# Editing an antibody against a Mos1 transposase HTH domain-containing protein

The starting design is an antibody Fv set against a mostly helical patch of its target, a Mos1 transposase HTH domain-containing protein from Trichonephila.

Target: MEVTRVEQRAYIKIAVLRKRNAMECHSELVEALGNNALPYHTVARWIGMFQQGDEQRSRRPVSVRTDLARAVIEQLMDYIKSHGLH

Starting design: VH: EVQLVESGGGLVQPGGSLRLSCAASGYTFTNYFIHWVRQAPGKGLEWVGYNYIRDGNTNYNEKFKGRFTISSDKSKNTAYLQMNSLRAEDTAVYYCSRDGGPVSLAYWGQGTLVTVSS VL: DIQMTQSPSSLSASVGDRVTITCRASQAIYDDLAWYQQKPGKAPKLLIYSATSLETGVPSRFSGSGSGTDFTLTISSLQPEDFATYYCQEDASDVFTFGQGTKVEIK

Computed backbone of the complex, before any changes:
């Protein structure tokens, strides 16, 4: 099962919520996916956009978003590991 | 309000050097790429390179490697394009632009003209 | 590197016409394509990002379509202010190649 671009984008969104930087996030994708990982620039661009969007939105804690993000992170990590990580 | 202002253009002789500046304001400078794009008179857009401000990562159009260097100063919210060994074909308007995800090059400066002539 | 080829290089059309500009990538770039409008003496203006997404403030007569290697910018009813040169650009790699441009002239 191949990890798609859409799935990598979702992983990057979650990485922003977990305060990962572009280097960390890209390194994780390359480790898991090799040549199928998004390029560094793409990862960093997505992180920048998501960070600006979050800063411009509400300042309220979003407990529902936090729970959903945790669940999506766990699912993506399991998916990436089963797709040939290591 | 996001603003980008290029400066440092002018007349320079072949073989000369020039440093362009791109002063950025209205956003968190370290979170985005700054691109340099040029346009020779009557010609199309040509990508020169980028700098990711947060970590200093750069990449260049192969055409310019060895002659052009992109850098930035986080304390001044400014990106730079150092151009060396200039040739007549480097005559162009030079733009800086910001990207930051799927919103490609949404913000542009007004450009600064570089003329390389004897 | 990825080559971007626009077609046509120029065109003339009347106000109200439907205008179509195409862009072809030399290899698959998914939906990582942007369209820009540039008027003489001005900086480029982003119209479409991610192949189909309309930038804020851009009139709805502009639309983008395509994925992979073949992309289209459509102006559904050409307006006088649409005189400009249009560029596509790939942003799928660490090299950001522009197409050569399409000049749109109004008769």
């Amino acid at each position: 099962m191949e990890v798609t671009r859409v799935e990598q984008r979702a992983y990057i969104k979650i990485a922003v919520l977990r305060k990962r930087n572009a280097m960390e996030c890209h390194s994780e994708l390359v480790e898991a996916l090799g040549n199928n990982a998004l390029p560094y620039h793409t990862v960093a661009r997505w992180i920048g956009m998501f960070q600006q969007g979050d800063e411009q939105r509400s300042r309220r804690p979003v407990s529902v978003r936090t729970d959903l993000a945790r669940a999506v992170i766990e699912q993506l990590m399991d998916y990436i590991k089963s797709h040939g990580l290591h | 309000e996001v603003q980008l202002v290029e400066s440092g253009g002018g007349l320079v002789q072949p073989g000369g050097s020039l440093r362009l500046s791109c002063a950025a304001s209205g956003y968190t400078f370290t979170n985005y790429f700054i691109h340099w794009v040029r346009q020779a008179p009557g010609k199309g857009l040509e990508w020169v390179g980028y700098n990711y401000i947060r970590d200093g990562n750069t990449n260049y159009n192969e055409k310019f490697k060895g002659r052009f260097t992109i850098s930035s100063d986080k304390s001044k919210n400014t990106a730079y394009l150092q151009m060396n060994s200039l040739r007549a074909e480097d005559t162009a308007v030079y733009y800086c632009s910001r990207d930051g995800g799927p919103v490609s090059l949404a913000y542009w400066g007004q450009g600064t003209l570089v003329t390389v002539s004897s | 590197d990825i080559q971007m080829t626009q077609s046509p290089s120029s065109l003339s059309a009347s106000v109200g016409d439907r205008v179509t500009i195409t862009c072809r990538a030399s290899q698959a770039i998914y939906d990582d394509l942007a369209w820009y409008q540039q008027k003489p003496g001005k900086a480029p203006k982003l119209l479409i990002y991610s192949a189909t997404s309309l930038e804020t403030g851009v009139p709805s007569r502009f639309s983008g379509s395509g994925s992979g290697t073949d992309f289209t910018l459509t102006i559904s009813s050409l307006q006088p202010e649409d005189f400009a040169t249009y560029y596509c650009q790939e942003d799928a790699s660490d090299v950001f190649t522009f197409g050569q441009g399409t000049k749109v002239e109004i008769k």

All structures and binding outcomes here are computed, not measured. Numbering is sequential along each chain; binder residues are marked VH or VL, and unmarked residues are the target's.

VH F33, VH Y50, VH Y52 and VL F96 gather around target Y40, H41 and A44. Nearby, VL D31 and VL D32 form salt bridges with R5, and VL D91 with R45. Each round edits the parent, the best design so far.

## VL D31Y

Is VL D31Y predicted to enhance binding?

Result: No, predicted binding is about the same, and the parent stays. The tyrosine gives up a salt bridge with R5 to rest against P61, while VL D91 gains a bridge with R59. These changes may offset each other.

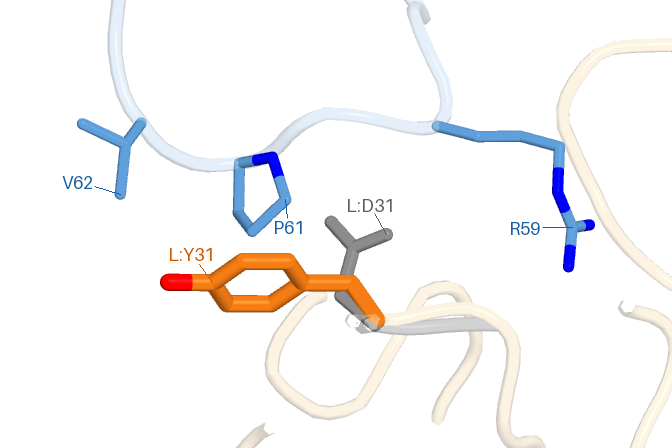
VL D31Y near R59, P61 and V62, with the old binder overlaid on the new pose (old side chain gray, new orange, target blue). Each close-up shows one of several predicted models, with close polar atoms joined by dashes; the text counts only contacts that most of the models share.

## VH F33L + VH D55E

Is this pair beneficial, detrimental or neutral?

Result: Beneficial in the prediction, and both edits carry forward. VH L33 keeps H41 and A44 and adds R45. VH E55 retains the hydrogen bond to Y40, meets N21 and A22, and bonds to the backbone of A22 and M23, plausibly because glutamate reaches farther.

Elsewhere, VH Y52 picks up A22, and H41 trades its hydrogen bond with VH D99 for bonds to the backbone of VL D91 and VL S93. Neither edit can be credited alone.

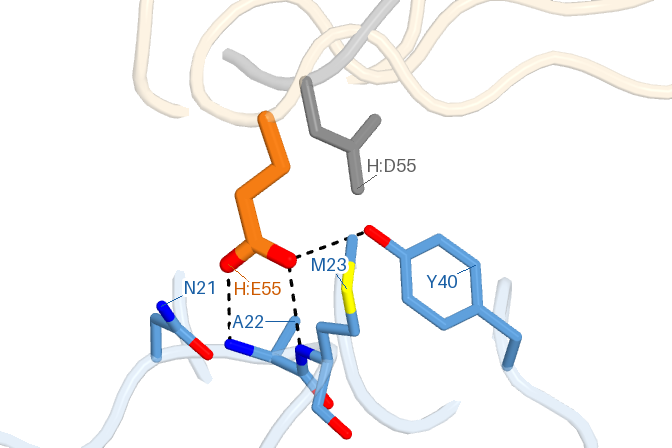
VH D55E beside N21, A22, M23 and Y40.

## VH E55F + VH V103D

Would you expect this variant to keep, gain or lose binding?

Result: Likely to lose a great deal, so the parent stays. Phenylalanine cannot make the hydrogen bonds of VH E55, and aspartate puts a charge where VH V103 lay against R57. The variant cannot be placed reliably, leaving the cause uncertain.

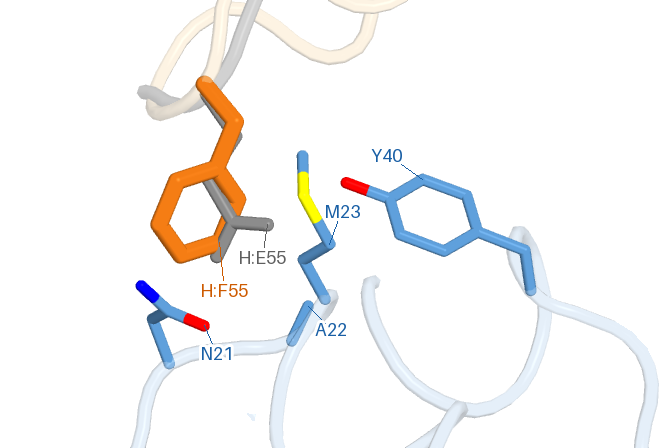
VH E55F overlaid on the parent's pose, near N21, A22, M23 and Y40.

## VH Y52M + VH E55H

Does this pair enhance predicted binding?

Result: No, it sharply reduces predicted binding and is dropped. Methionine removes the ring lying against A22, Y40 and A44, while histidine probably cannot reproduce glutamate's hydrogen bonds. With no dependable pose, either could be responsible.

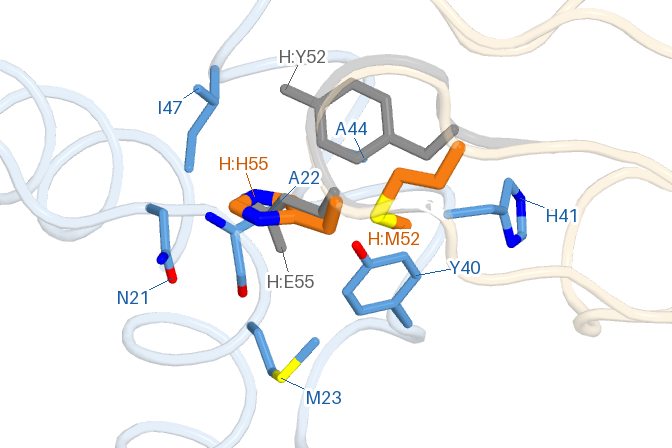
VH Y52M + VH E55H overlaid on the parent's pose, near A22, M23, Y40 and A44.

## VH P102L + VL F96H

Which label fits this pair: beneficial, detrimental or neutral?

Result: Strongly detrimental as modelled, so neither edit is kept. In the parent, VH P102 nestles against W46, M49 and S58, and VL F96 against H41. Losing proline may loosen the loop, and histidine makes the H41 contact more polar, but the variant's placement is uncertain.

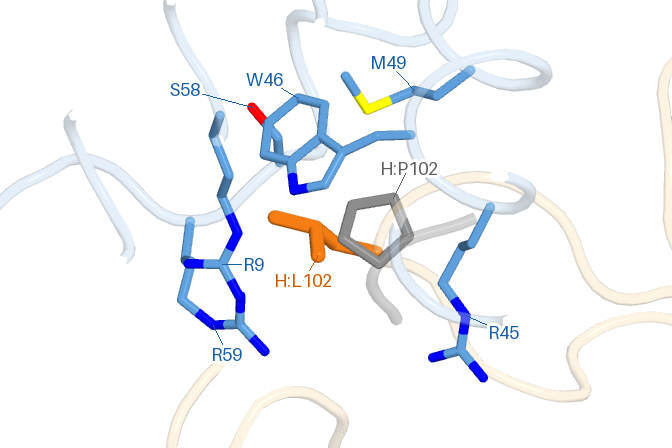
VH P102L near R45, W46, M49 and S58.

## VH Y52W

Should VH Y52W keep, gain or lose binding?

Result: Likely to gain binding, and it becomes the parent. Tryptophan holds Y40 and A44 and exchanges A22 for G48. VH N57 adds a hydrogen bond to Y40, which VL D94 now touches too. The broader ring may cover this helix face better.

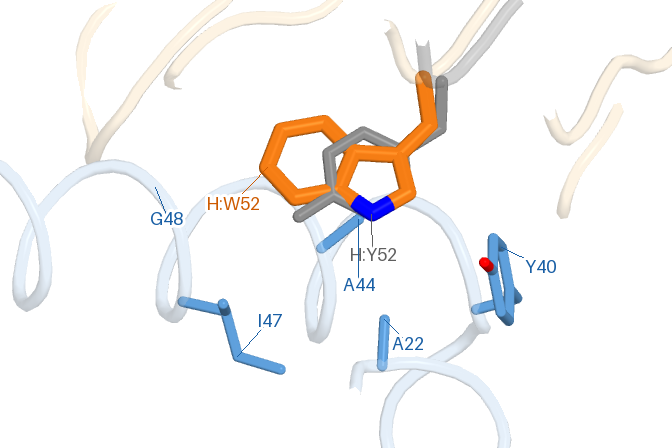
VH Y52W among A22, Y40, A44 and G48.

## VH P102L + VL D94Y

Is this variant expected to bind more strongly?

Result: No, predicted binding falls steeply, and the parent stays. The proline against W46 and M49 is again replaced. Bulky tyrosine also supplants VL D94, which touches Y40 and hydrogen-bonds to both backbone and side chain of H41. No trustworthy pose emerges. VH P102L is now suspect, but has not been tested alone.

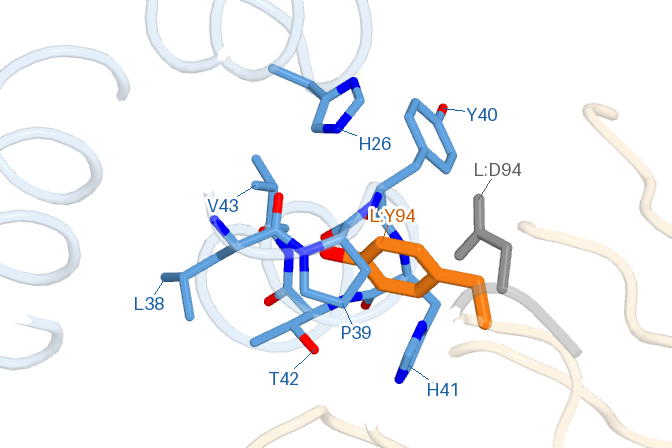
VL D94Y overlaid on the parent's pose, near P39, Y40 and H41.

## VL A92F + VL F96M

Would you call this pair beneficial, detrimental or neutral?

Result: Neutral in the prediction, and not adopted. VL A92 grazes P39, and phenylalanine adds only glancing contact with R5 and H41. VL M96 still leans on H41, suggesting that a nonpolar chain can stand in for the ring. VL D91 changes how it bonds to H41, while VH W52 loses G48 and VL D94 loses Y40.

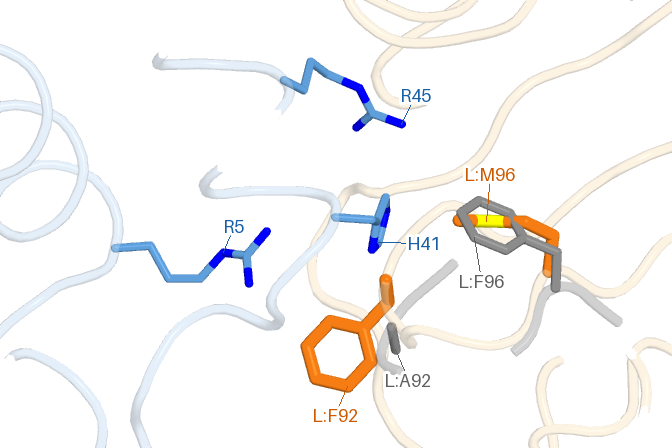
VL A92F + VL F96M near R5, H41 and R45.

## VH N57H

Is VH N57H likely to keep, gain or lose binding?

Result: Likely to gain binding, and it carries forward. Histidine stays against Y40 but lacks asparagine's hydrogen bond to it. VH W52 also loses G48, and VL D94 loses Y40. A small ring may suit the tyrosine, but the contacts do not explain the gain.

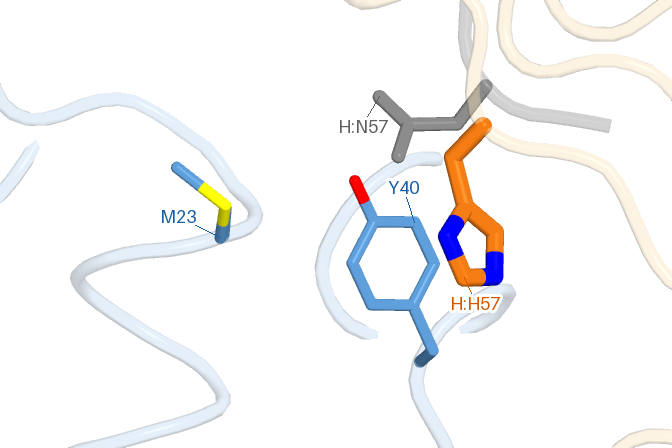
VH N57H beside M23 and Y40.

## VH E55N + VH H57Y

Do these edits enhance modelled binding?

Result: No, modelled binding is far weaker, and both are dropped. Shorter, uncharged asparagine may miss the backbone of A22 and M23, while tyrosine may crowd Y40. There is no reliable pose to decide between these ideas.

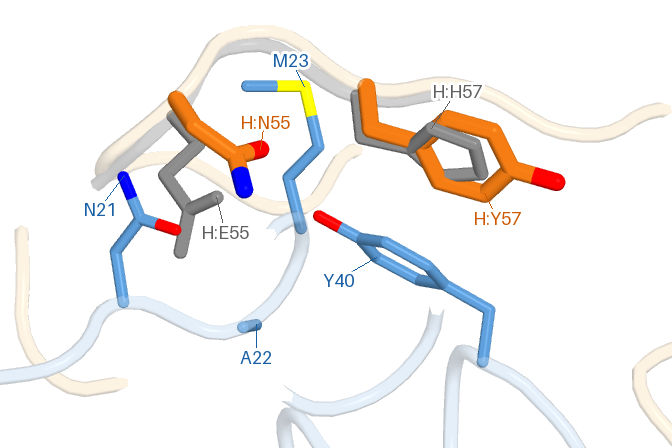
VH E55N + VH H57Y overlaid on the parent's pose, near N21, A22, M23 and Y40.

## VH G101N + VH S104E

Beneficial, detrimental or neutral: which describes this pair?

Result: Neutral as computed, so the parent stays. Faint contacts become closer ones: VH N101 meets R45 and M49, and VH E104 forms a salt bridge with R45. VL D91 also gains a hydrogen bond to H41. The cost of stripping water from these polar groups may cancel the benefit.

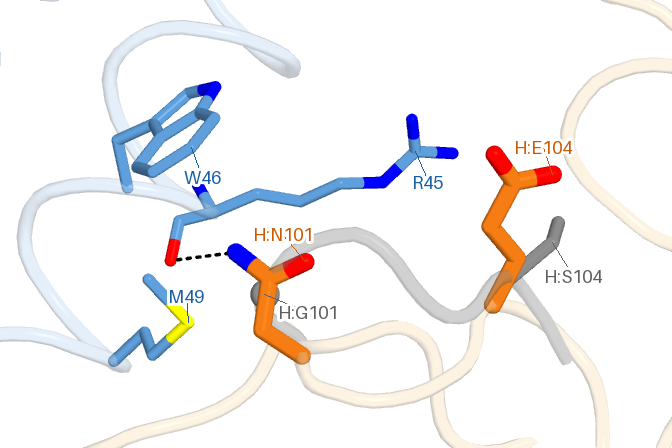
VH G101N + VH S104E near R45, W46 and M49.

## VH N31K

Do you expect VH N31K to keep, gain or lose binding?

Result: Likely to lose heavily, and it is discarded. VH N31 hydrogen-bonds to the target's E55. Lysine might seem a natural partner for that acid, yet the variant has no convincing pose. Its length or charge may fit poorly, though the contacts do not settle why.

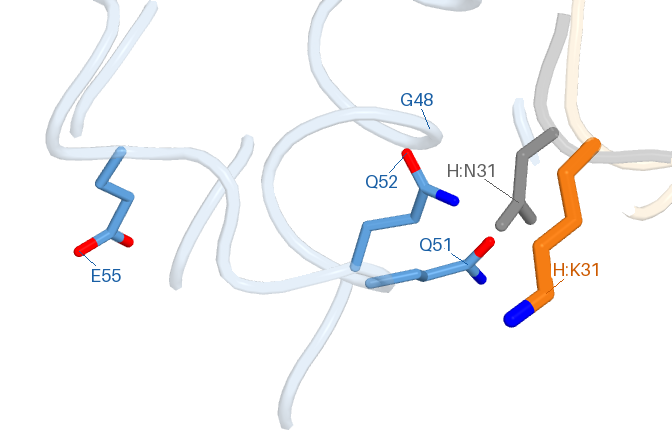
VH N31K near target G48, Q51, Q52 and E55.

## VH G101N

Does VH G101N alone enhance predicted binding?

Result: No, predicted binding is essentially unaltered, and the parent stays. Where glycine only brushes R45 and M49, asparagine settles against M49, and VH W52 regains G48. These added contacts appear to be worth little.

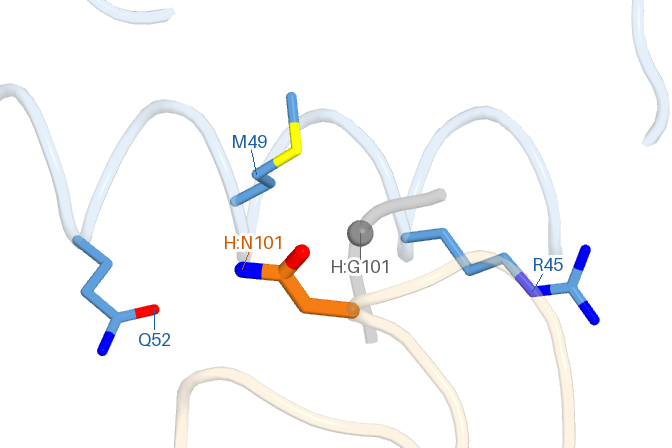
VH G101N near R45, M49 and Q52.

## VL D32R + VL D94H

How would you label this pair: beneficial, detrimental or neutral?

Result: Severely detrimental in the prediction, and not kept. Arginine replaces the acid paired with R5, probably turning attraction into repulsion. Histidine may also disrupt the hydrogen bonds from VL D94 to H41. The pose is unresolved, and the two effects cannot be separated.

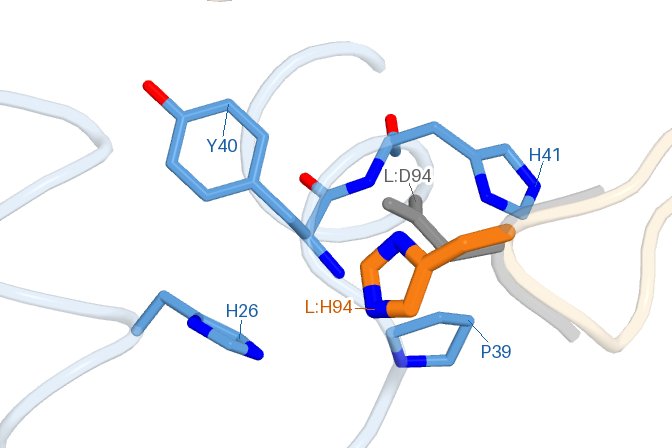
VL D94H overlaid on the parent's pose, near H26, P39, Y40 and H41.

## VH R54P + VH G101N

Is this variant expected to keep, gain or lose binding?

Result: Likely to gain binding, and both edits are kept. VH R54 lay against Q51, whereas proline makes no lasting target contact. VH N101 again meets M49. Because VH G101N alone is neutral on the same parent, the gain points to VH R54P, alone or in concert with it. Proline may steady the loop carrying VH W52 and VH E55.

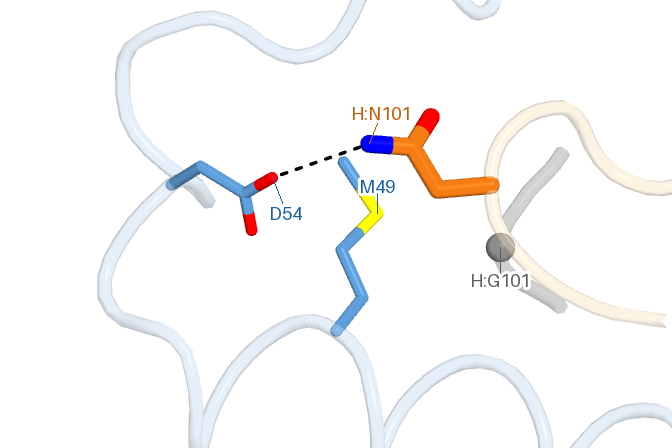
VH G101N near target M49 and D54, with the old binder overlaid on the new pose.

## What this target wants

The best design carries VH F33L + VH Y52W + VH R54P + VH D55E + VH N57H + VH G101N and is predicted to bind far better than the start.

Final design: VH: EVQLVESGGGLVQPGGSLRLSCAASGYTFTNYLIHWVRQAPGKGLEWVGYNWIPEGHTNYNEKFKGRFTISSDKSKNTAYLQMNSLRAEDTAVYYCSRDGNPVSLAYWGQGTLVTVSS VL: DIQMTQSPSSLSASVGDRVTITCRASQAIYDDLAWYQQKPGKAPKLLIYSATSLETGVPSRFSGSGSGTDFTLTISSLQPEDFATYYCQEDASDVFTFGQGTKVEIK

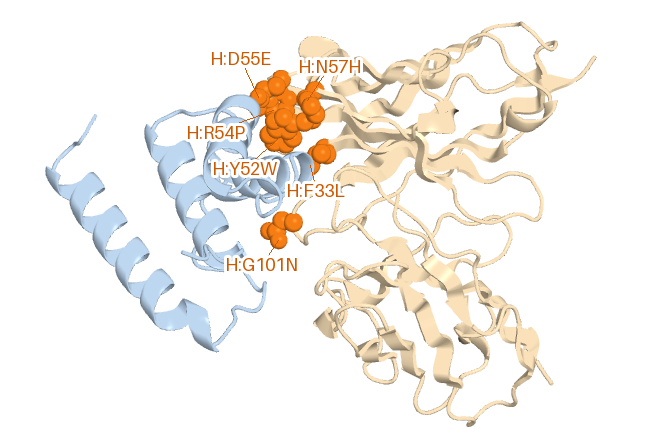
The final complex, with the target pale blue, the binder pale orange and side chains changed from the start as orange spheres.

The predictions favor rings and nonpolar side chains around Y40, H41 and A44, supplied by VH L33, VH Y50, VH W52, VH H57 and VL F96. They also favor well-placed acids: VH E55 reaching Y40 and the backbone of A22 and M23, VL D94 at H41, VL D32 at R5, and VL D91 and VH D99 at R45. VH N31 and VH Y32 provide polar contact at Q52, and proline suits VH position 54.

The clearest edit to avoid is VH N31K. Replacing VH E55, VH P102 or VL D94, or reversing the charge of VL D32, also accompanies large predicted losses, though always alongside another edit. Extra contacts alone, even a new salt bridge, do not ensure better predicted binding.